# Substitutions in a nanobody against a putative pre-16S rRNA nuclease

The target is a putative pre-16S rRNA nuclease from Candidatus Marinimicrobia: MDGRILAIDPGGRRVGLALTDPLRIIASPFKTLLINNEDDALKQILQVIVDQEVVEIVVGLPINNRREDSAQTTRVRAFIEKLKSVVTQPVHIIDESYSSVEAERMLHAMGKKVGDDKGALDRLAATVILEQFLAESRR

The starting nanobody, numbered sequentially along its chain: DVQLVESGGGLVQPGGSLRLSCAASESLASIKAMAWYRQGPGEQRELVAVISSGGRIIYADSVKGRFTISRDNAKNMVYLLMSNLRPEDTAVYYCNRGAANPWGQGTQVTVSS

In silico complex, binder last:
Amino acid sequence: MDGRILAIDPGGRRVGLALTDPLRIIASPFKTLLINNEDDALKQILQVIVDQEVVEIVVGLPINNRREDSAQTTRVRAFIEKLKSVVTQPVHIIDESYSSVEAERMLHAMGKKVGDDKGALDRLAATVILEQFLAESRR
Amino acid sequence: DVQLVESGGGLVQPGGSLRLSCAASESLASIKAMAWYRQGPGEQRELVAVISSGGRIIYADSVKGRFTISRDNAKNMVYLLMSNLRPEDTAVYYCNRGAANPWGQGTQVTVSS
Repeated sequence: MDGRILAIDPGGRRVGLALTDPLRIIASPFKTLLINNEDDALKQILQVIVDQEVVEIVVGLPINNRREDSAQTTRVRAFIEKLKSVVTQPVHIIDESYSSVEAERMLHAMGKKVGDDKGALDRLAATVILEQFLAESRR
Repeated sequence: DVQLVESGGGLVQPGGSLRLSCAASESLASIKAMAWYRQGPGEQRELVAVISSGGRIIYADSVKGRFTISRDNAKNMVYLLMSNLRPEDTAVYYCNRGAANPWGQGTQVTVSS
């Protein structure tokens, strides 16, 4: 199935984005959105979907072993439901807990600090999410 | 799938009003969200407004306060009431289900004195 996939790392004020090429061979960091609220995030994401002709969407969901420990998980689930309510594209969920571990390992290997470019970290996390989705689809 | 047909465009003076209509070939009750987009000459398509089946409405900053999106499920219609029109609003306007192919022919709005 061809067409660009958009991956979303739904942080707080920053939302990291990654895109595939139309043939889904390579996942690349794309953009970090600065948002005021969830409606602003949805508006900007809808614009990206139009501009890039996105046909599928993947969202990272930070899942842990203790659901009551994650107010972030609750906020991300609510965001996913709002996103589904305004798009027709399939919206897939990737367990970000494993992606976050892999992203942290990659950052340590690169020797980078979060404070140097916070937007770059968000884009990298979205790229990891997208790479994991592509790897699962290839199997 | 669902055919969407835009209408109601035309030539209007700055400060004027128009109401655009989007007729759906199938029941709007089964459609999660409907949106209006516009495309000016040589420009990319720009989101104008979204209305979901649950009543959530989102406007682009450029039209907030001037445009009103609404839906009439009984008539299978989505509307865009445009007020206080400016030359910058000149574009072909399209309705769509979440920014996805296929796109209709659109309806031309021209704001000129």

Every structure and outcome here is computed, and none rests on a measurement.

## Ser52 to Leu, Arg56 to Tyr, Arg97 to Thr

What happens when the binder trades a serine and two arginines for leucine, tyrosine and threonine? Predicted affinity falls sharply. Binder Arg56 forms a salt bridge with target Asp39, which tyrosine cannot reproduce. The mutant has no reliable pose, however, so its new contacts are unknown.

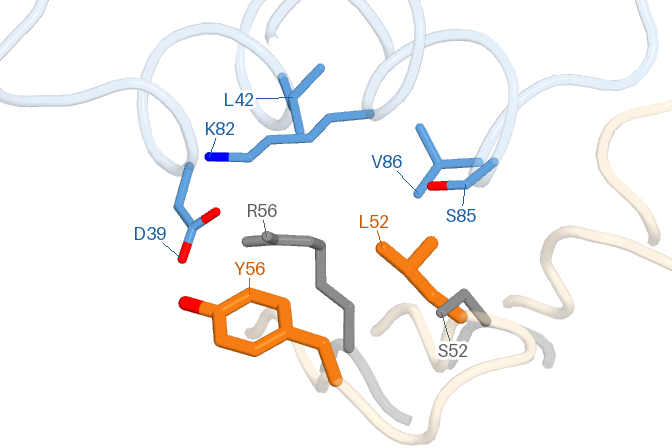
Ser52 to Leu and Arg56 to Tyr, overlaid on the starting pose, with old side chains gray, new ones orange, and target residues including Asp39 and Ser85 blue. The close-ups each come from a single predicted structure, whose polar contacts are dashed; the text counts only contacts that most of the models share.

## Gly98 to Glu, Asn101 to Pro

Do glutamate and proline suit the binder's CDR3 loop? Here they are predicted to be strongly deleterious. Binder Gly98 makes a backbone hydrogen bond with target Gln89, while binder Asn101 has no lasting contact. Both substitutions restrict the backbone and may reshape the loop, but the new pose is uncertain.

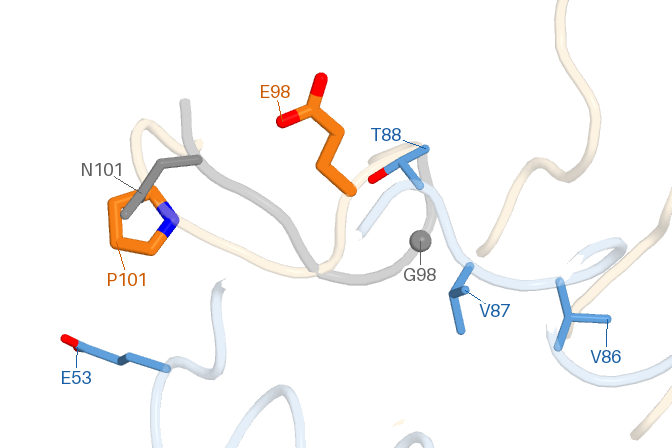
Gly98 to Glu and Asn101 to Pro, overlaid on the starting pose near target Val87 and Thr88.

## Arg97 to Met, Ala99 to Pro

What about methionine and proline on either side of that glycine? Predicted affinity drops steeply. Binder Arg97 hydrogen-bonds through its backbone to target Thr88, and binder Ala99 rests against target Val50. Proline could distort this stretch, though no dependable structure confirms it.

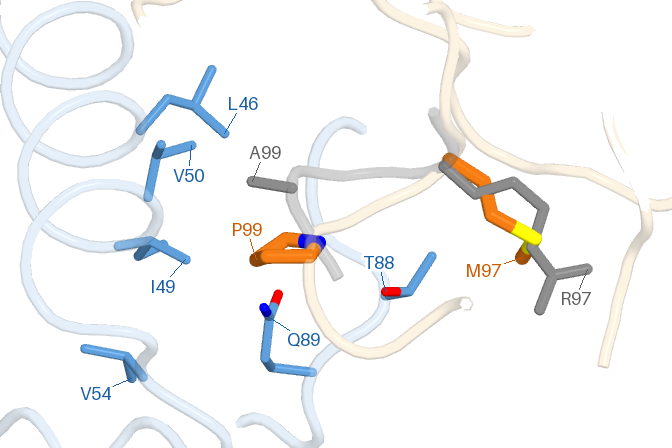
Arg97 to Met and Ala99 to Pro, overlaid on the starting pose near target Val50 and Thr88.

## Gly98 to Gln, Ala99 to Met

How does the loop take two longer side chains? The pair is predicted to be deleterious. The small originals lie against target Gln89 and Val50, so crowding is possible, but the mutant's placement is unclear.

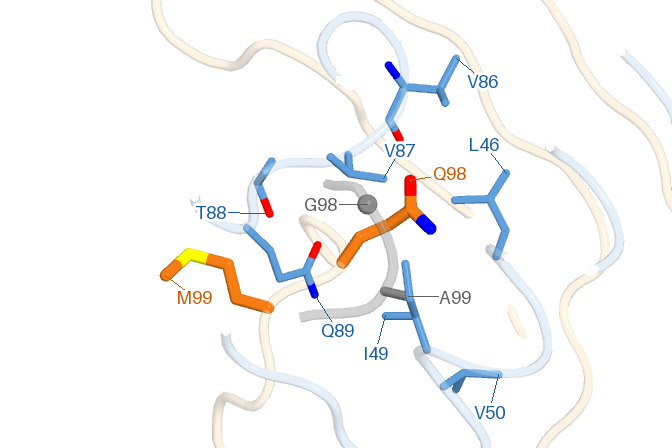
Gly98 to Gln and Ala99 to Met, with target Val50 and Gln89.

## Lys32 to Gln, Ala33 to Asp

What does a more negative CDR1 do? Predicted affinity falls. Binder Lys32 only grazes target Lys84 and Ser85, but binder Ala33 sits against target Val86. No clear pose emerges, though burying aspartate beside a valine would probably be costly.

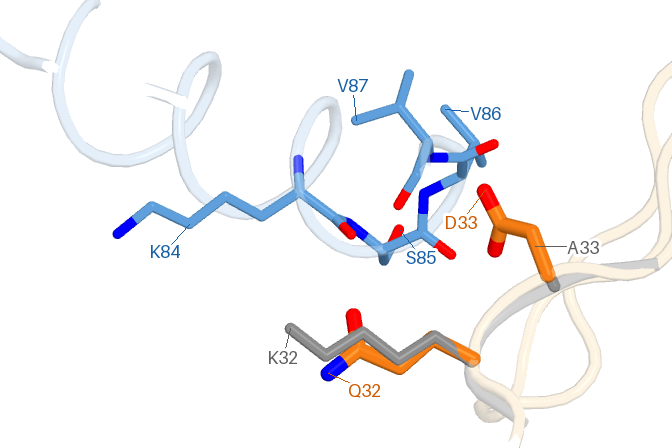
Lys32 to Gln and Ala33 to Asp, overlaid on the starting pose near target Ser85 and Val86.

## Ala33 to Leu, Ala99 to Leu, Ala100 to Asn

Can these three binder alanines grow? The mutant is predicted to bind far more weakly. Binder Ala33 and Ala99 touch target Val86 and Val50, respectively. Leucine matches those valines chemically but may be too large, and the mutant cannot be placed reliably.

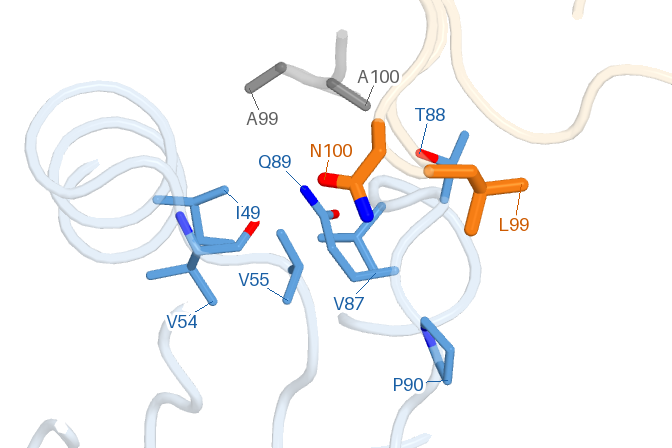
Ala99 to Leu and Ala100 to Asn, overlaid on the starting pose near target Ile49 and Gln89.

## Lys32 to His, Ala33 to Ile, Ala100 to Gln

How do histidine, isoleucine and glutamine fare together? They are predicted to be highly deleterious. Of the binder residues replaced, only Ala33 makes firm contact, with target Val86. Branched isoleucine may fit poorly there, although its position is unresolved.

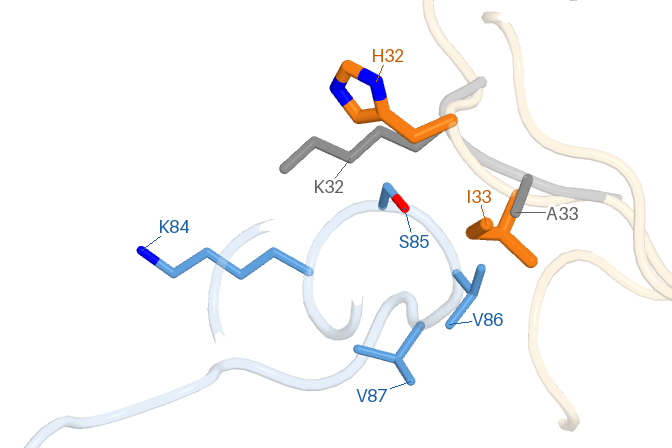
Lys32 to His and Ala33 to Ile, overlaid on the starting pose near target Lys84 and Val86.

## Ala33 to Trp, Ile58 to Leu, Gly98 to Met

What comes of a hydrophobic substitution in each binding loop? A large fall in predicted affinity follows. Binder Ile58 lies against target Leu42 and Lys43, and leucine alters its shape, while tryptophan may overfill the space beside target Val86. Without a trustworthy pose, these remain guesses.

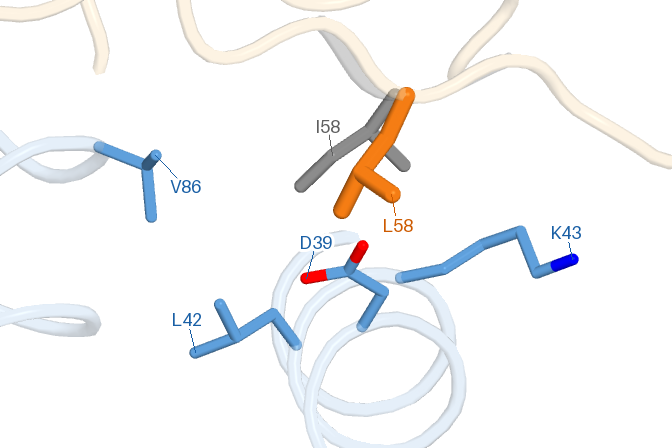
Ile58 to Leu, overlaid on the starting pose near target Leu42 and Lys43.

## Ala99 to Ser, Ala100 to Arg

Does a more polar CDR3 help? Predicted affinity falls a long way. Serine is presumably a poorer partner than alanine for target Val50, and arginine adds bulk where the binder only brushes target Thr88 and Gln89. The new contacts are undetermined.

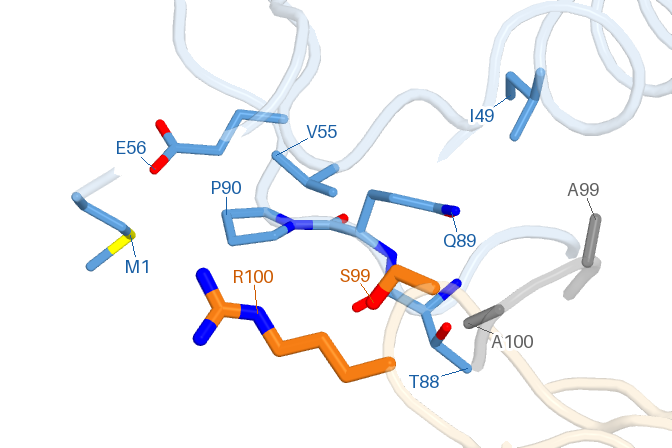
Ala99 to Ser and Ala100 to Arg, overlaid on the starting pose near target Thr88 and Gln89.

## Val50 to Ala, Arg56 to Thr

What if two CDR2 side chains shrink? The predicted effect is severely deleterious. Binder Val50 meets target Val86, and binder Arg56 reaches target Asp39 and Lys82. Shorter residues probably leave gaps, though the mutant finds no convincing pose.

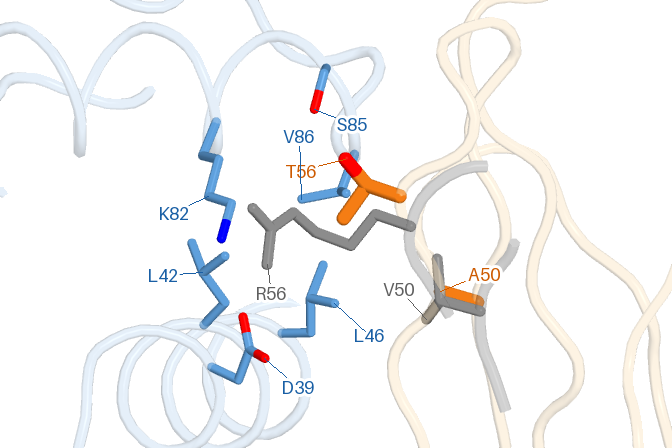
Val50 to Ala and Arg56 to Thr, with target Asp39, Lys82 and Val86.

## Ala33 to Gly, Arg56 to Met

And if the binder gives up a methyl group and a positive charge? Predicted affinity rises. Binder Gly33 trades alanine's contact with target Val86 for a hydrogen bond between its backbone and that of target Ser85. Binder Met56 only skims the surface, losing the salt bridge with target Asp39 but also the like-charge encounter with target Lys82.

Binder Ser52, Ile58 and Arg97 gain packing against target Ser85, Asp39 and Thr88, respectively. Less repulsion and a closer fit may both contribute. The pair is carried forward as the best design so far.

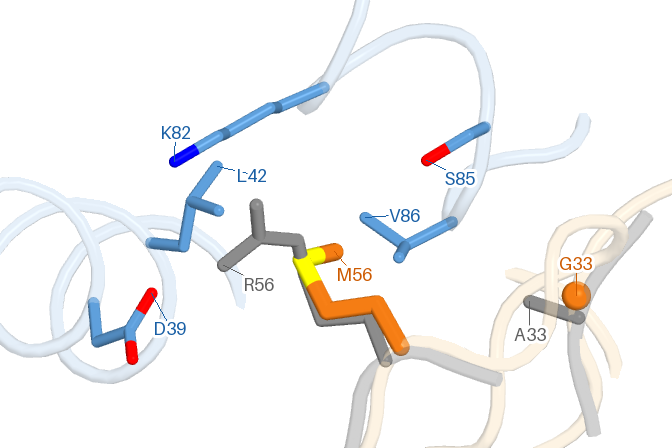
Ala33 to Gly and Arg56 to Met, with target Asp39, Lys82 and Ser85.

## Gly33 to Ala, Gly98 to Glu

What follows when alanine returns and glutamate enters CDR3? Predicted affinity falls far below that of the best design so far. The binder's glycines make backbone hydrogen bonds with target Ser85 and Gln89. Side chains may disturb that geometry here, but the resulting pose is uncertain.

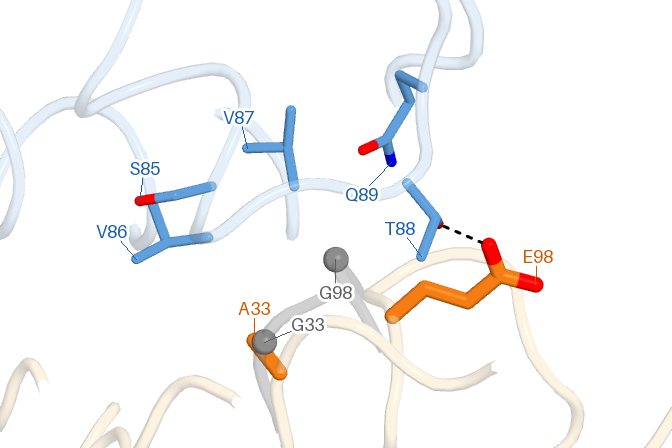
Gly33 to Ala and Gly98 to Glu, with target Ser85 and Gln89.

## Ser52 to Asn, Met56 to Trp

Is there room in CDR2 for asparagine and tryptophan? The pair is predicted to be beneficial. Binder Asn52 keeps serine's packing against target Ser85 and adds a hydrogen bond to it. Where methionine made glancing contact, binder Trp56 lies across target Asp39, Leu42, Lys82 and Val86. Its broad ring plausibly covers their nonpolar parts without repelling the lysine.

Binder Lys32 also settles against target Ser85, while binder Ile58 loses its packing with target Leu42. This mutant becomes the best design so far.

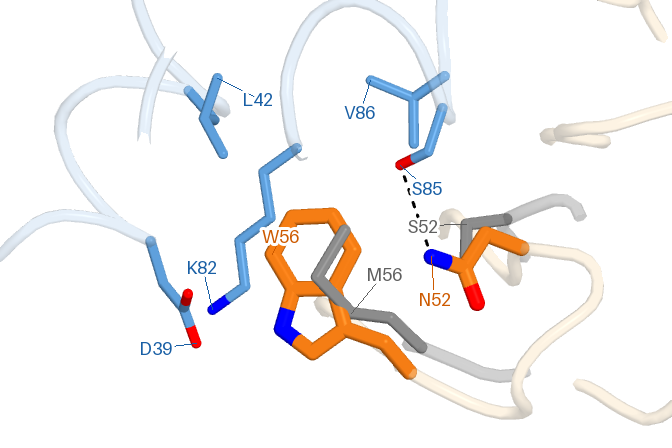
Ser52 to Asn and Met56 to Trp, with target Leu42, Lys82, Ser85 and Val86.

## Lys32 to Ser, Asn52 to Thr, Ile58 to Glu

How does the interface respond to two hydroxyl groups and an acid? Predicted affinity falls heavily. Binder Lys32 and Asn52 both contact target Ser85, which their replacements may not reach. Binder Ile58 touches target Asp39 and Lys43, so glutamate could meet repulsion as well as attraction. No reliable pose settles the matter.

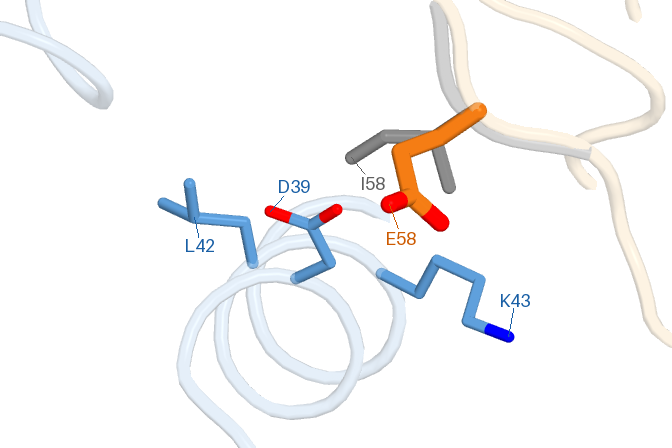
Ile58 to Glu, overlaid on the earlier design's pose near target Asp39, Leu42 and Lys43.

## Gly33 to Ala, Gly98 to Glu, Asn101 to Pro

What if proline accompanies the alanine and glutamate? The combination is predicted to be beneficial, and it becomes the best design so far. Binder Ala33 exchanges the bond to target Ser85 for contact with target Val86. In place of glycine's bond to target Gln89, binder Glu98 nestles against target Val87 and Thr88, hydrogen-bonding to the threonine through both backbone and side chain.

Binder Lys32 trades packing against target Ser85 for hydrogen bonds to the backbone of target Lys84 and Val87, and binder Tyr59 gains a backbone bond with target Lys43. Binder Trp56 and Ile58 lose their packing against target Asp39.

Only Pro101 separates this mutant from the deleterious Ala33 and Glu98 pair. It has no lasting target contact, so it may act by shaping the loop. Yet the same three residues lower predicted affinity alongside the original Ser52 and Arg56, suggesting that the benefit also depends on CDR2.

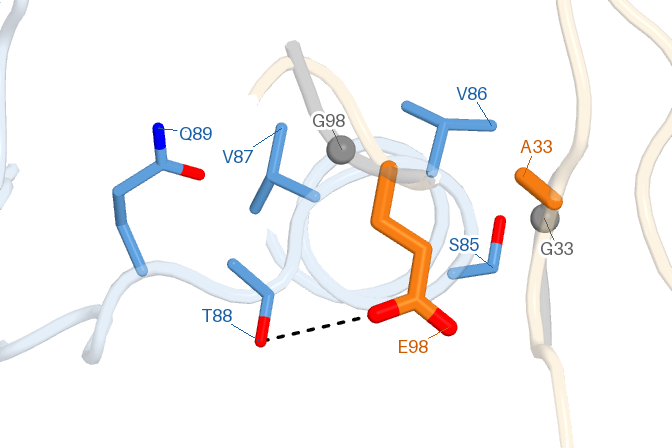
Gly33 to Ala and Gly98 to Glu, with target Val86, Val87 and Thr88.

## Asn52 to Val, Glu98 to Val, Ala99 to Gly

Can two valines and a glycine serve here? They are predicted to be strongly deleterious. Valine cannot supply the side-chain hydrogen bonds to target Ser85 and Thr88. Glycine may loosen the loop where binder Ala99 now makes a backbone bond with target Gln89, though the mutant's arrangement is unknown.

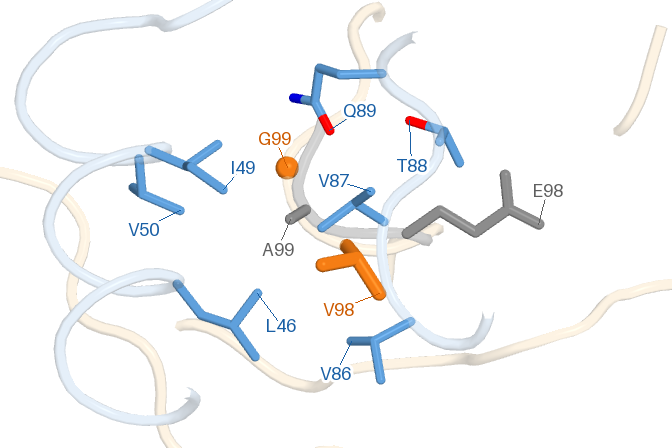
Glu98 to Val and Ala99 to Gly, with target Thr88 and Gln89.

## Asn52 to Ser, Trp56 to Met, Glu98 to Pro

What do the earlier serine and methionine achieve with another CDR3 proline? Predicted affinity drops sharply. Binder Ser52 loses the hydrogen bond to target Ser85, and binder Met56 retains only target Lys82. Binder Pro98, unable to donate a hydrogen bond, touches target Val86 instead of bonding to Thr88. New packing by binder Arg97 and Ala99 against target Thr88 and Ile49 apparently cannot compensate.

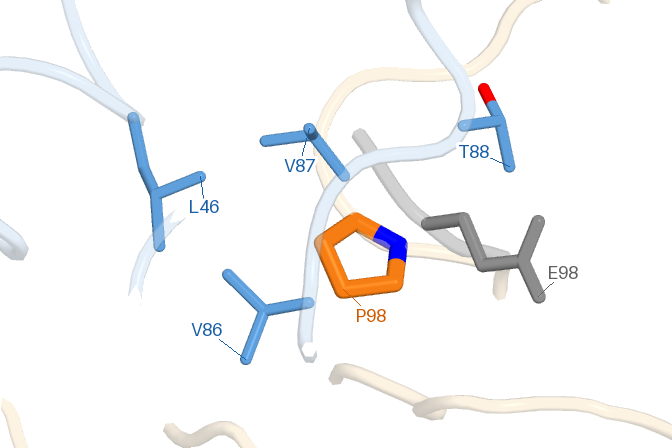
Glu98 to Pro, with target Val86, Val87 and Thr88.

## Val50 to Tyr, Ala99 to Ser

Does the binder accommodate tyrosine and serine? The predicted loss of affinity is large. Tyrosine may crowd target Val86, where binder Val50 sits. Serine could in principle keep the backbone bond with target Gln89, but there is no dependable pose to check.

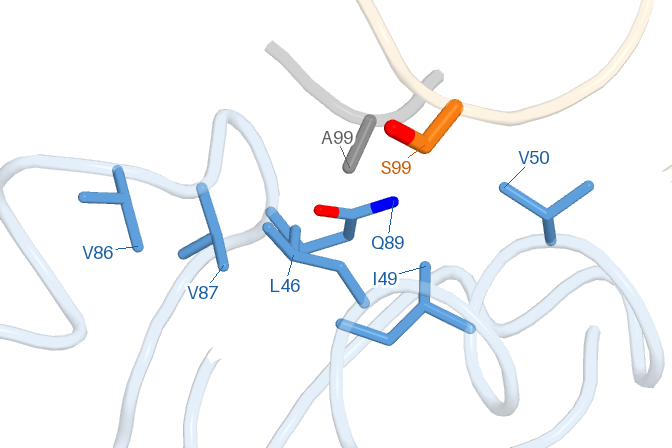
Ala99 to Ser, with target Ile49, Val50 and Gln89.

## What does this target want from a binder?

The best design overall carries Ser52 to Asn, Arg56 to Trp, Gly98 to Glu and Asn101 to Pro: DVQLVESGGGLVQPGGSLRLSCAASESLASIKAMAWYRQGPGEQRELVAVINSGGWIIYADSVKGRFTISRDNAKNMVYLLMSNLRPEDTAVYYCNREAAPPWGQGTQVTVSS

Its predicted affinity is far above that of the start, and its interface is modelled with confidence.

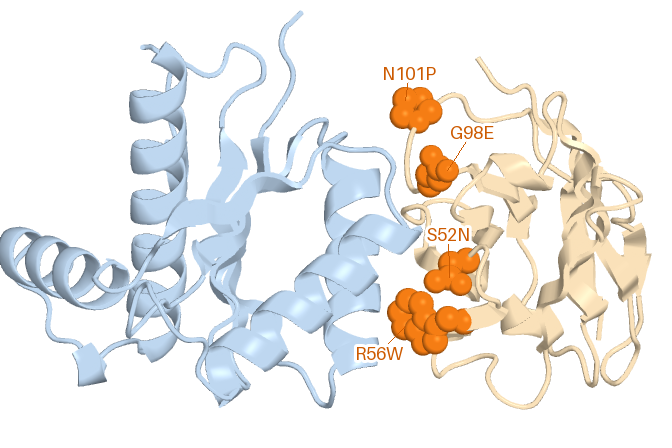
The final complex, with the target pale blue, the binder pale orange, and side chains that differ from the start as orange spheres.

The predictions favor a fitted nonpolar surface around target Val86: a small residue at binder position 33, valine at 50, and tryptophan at 56, which also covers target Leu42 and Lys82. Around this they favor hydrogen bonding, from binder Asn52 to target Ser85, from binder Lys32 to the target backbone, and from binder Glu98 and the Ala99 backbone to target Thr88 and Gln89. Glu98 is favored only together with Pro101 and the revised CDR2.

Along the target helix, binder Tyr37 and Trp103 meet target Val50, binder Leu47 and Ile58 meet target Lys43, and binder Asp61 forms a salt bridge with that lysine. Binder Arg45, Leu47 and Tyr59 add backbone hydrogen bonds. Of these positions, only 58 is varied.

Because substitutions come in groups, the warnings are tentative. The predictions disfavor mutants with bulk or charge at binder position 33, a much smaller or larger residue at 50, nonpolar residues at 52 or 98, or replacements for Ile58, Ala99 and Ala100.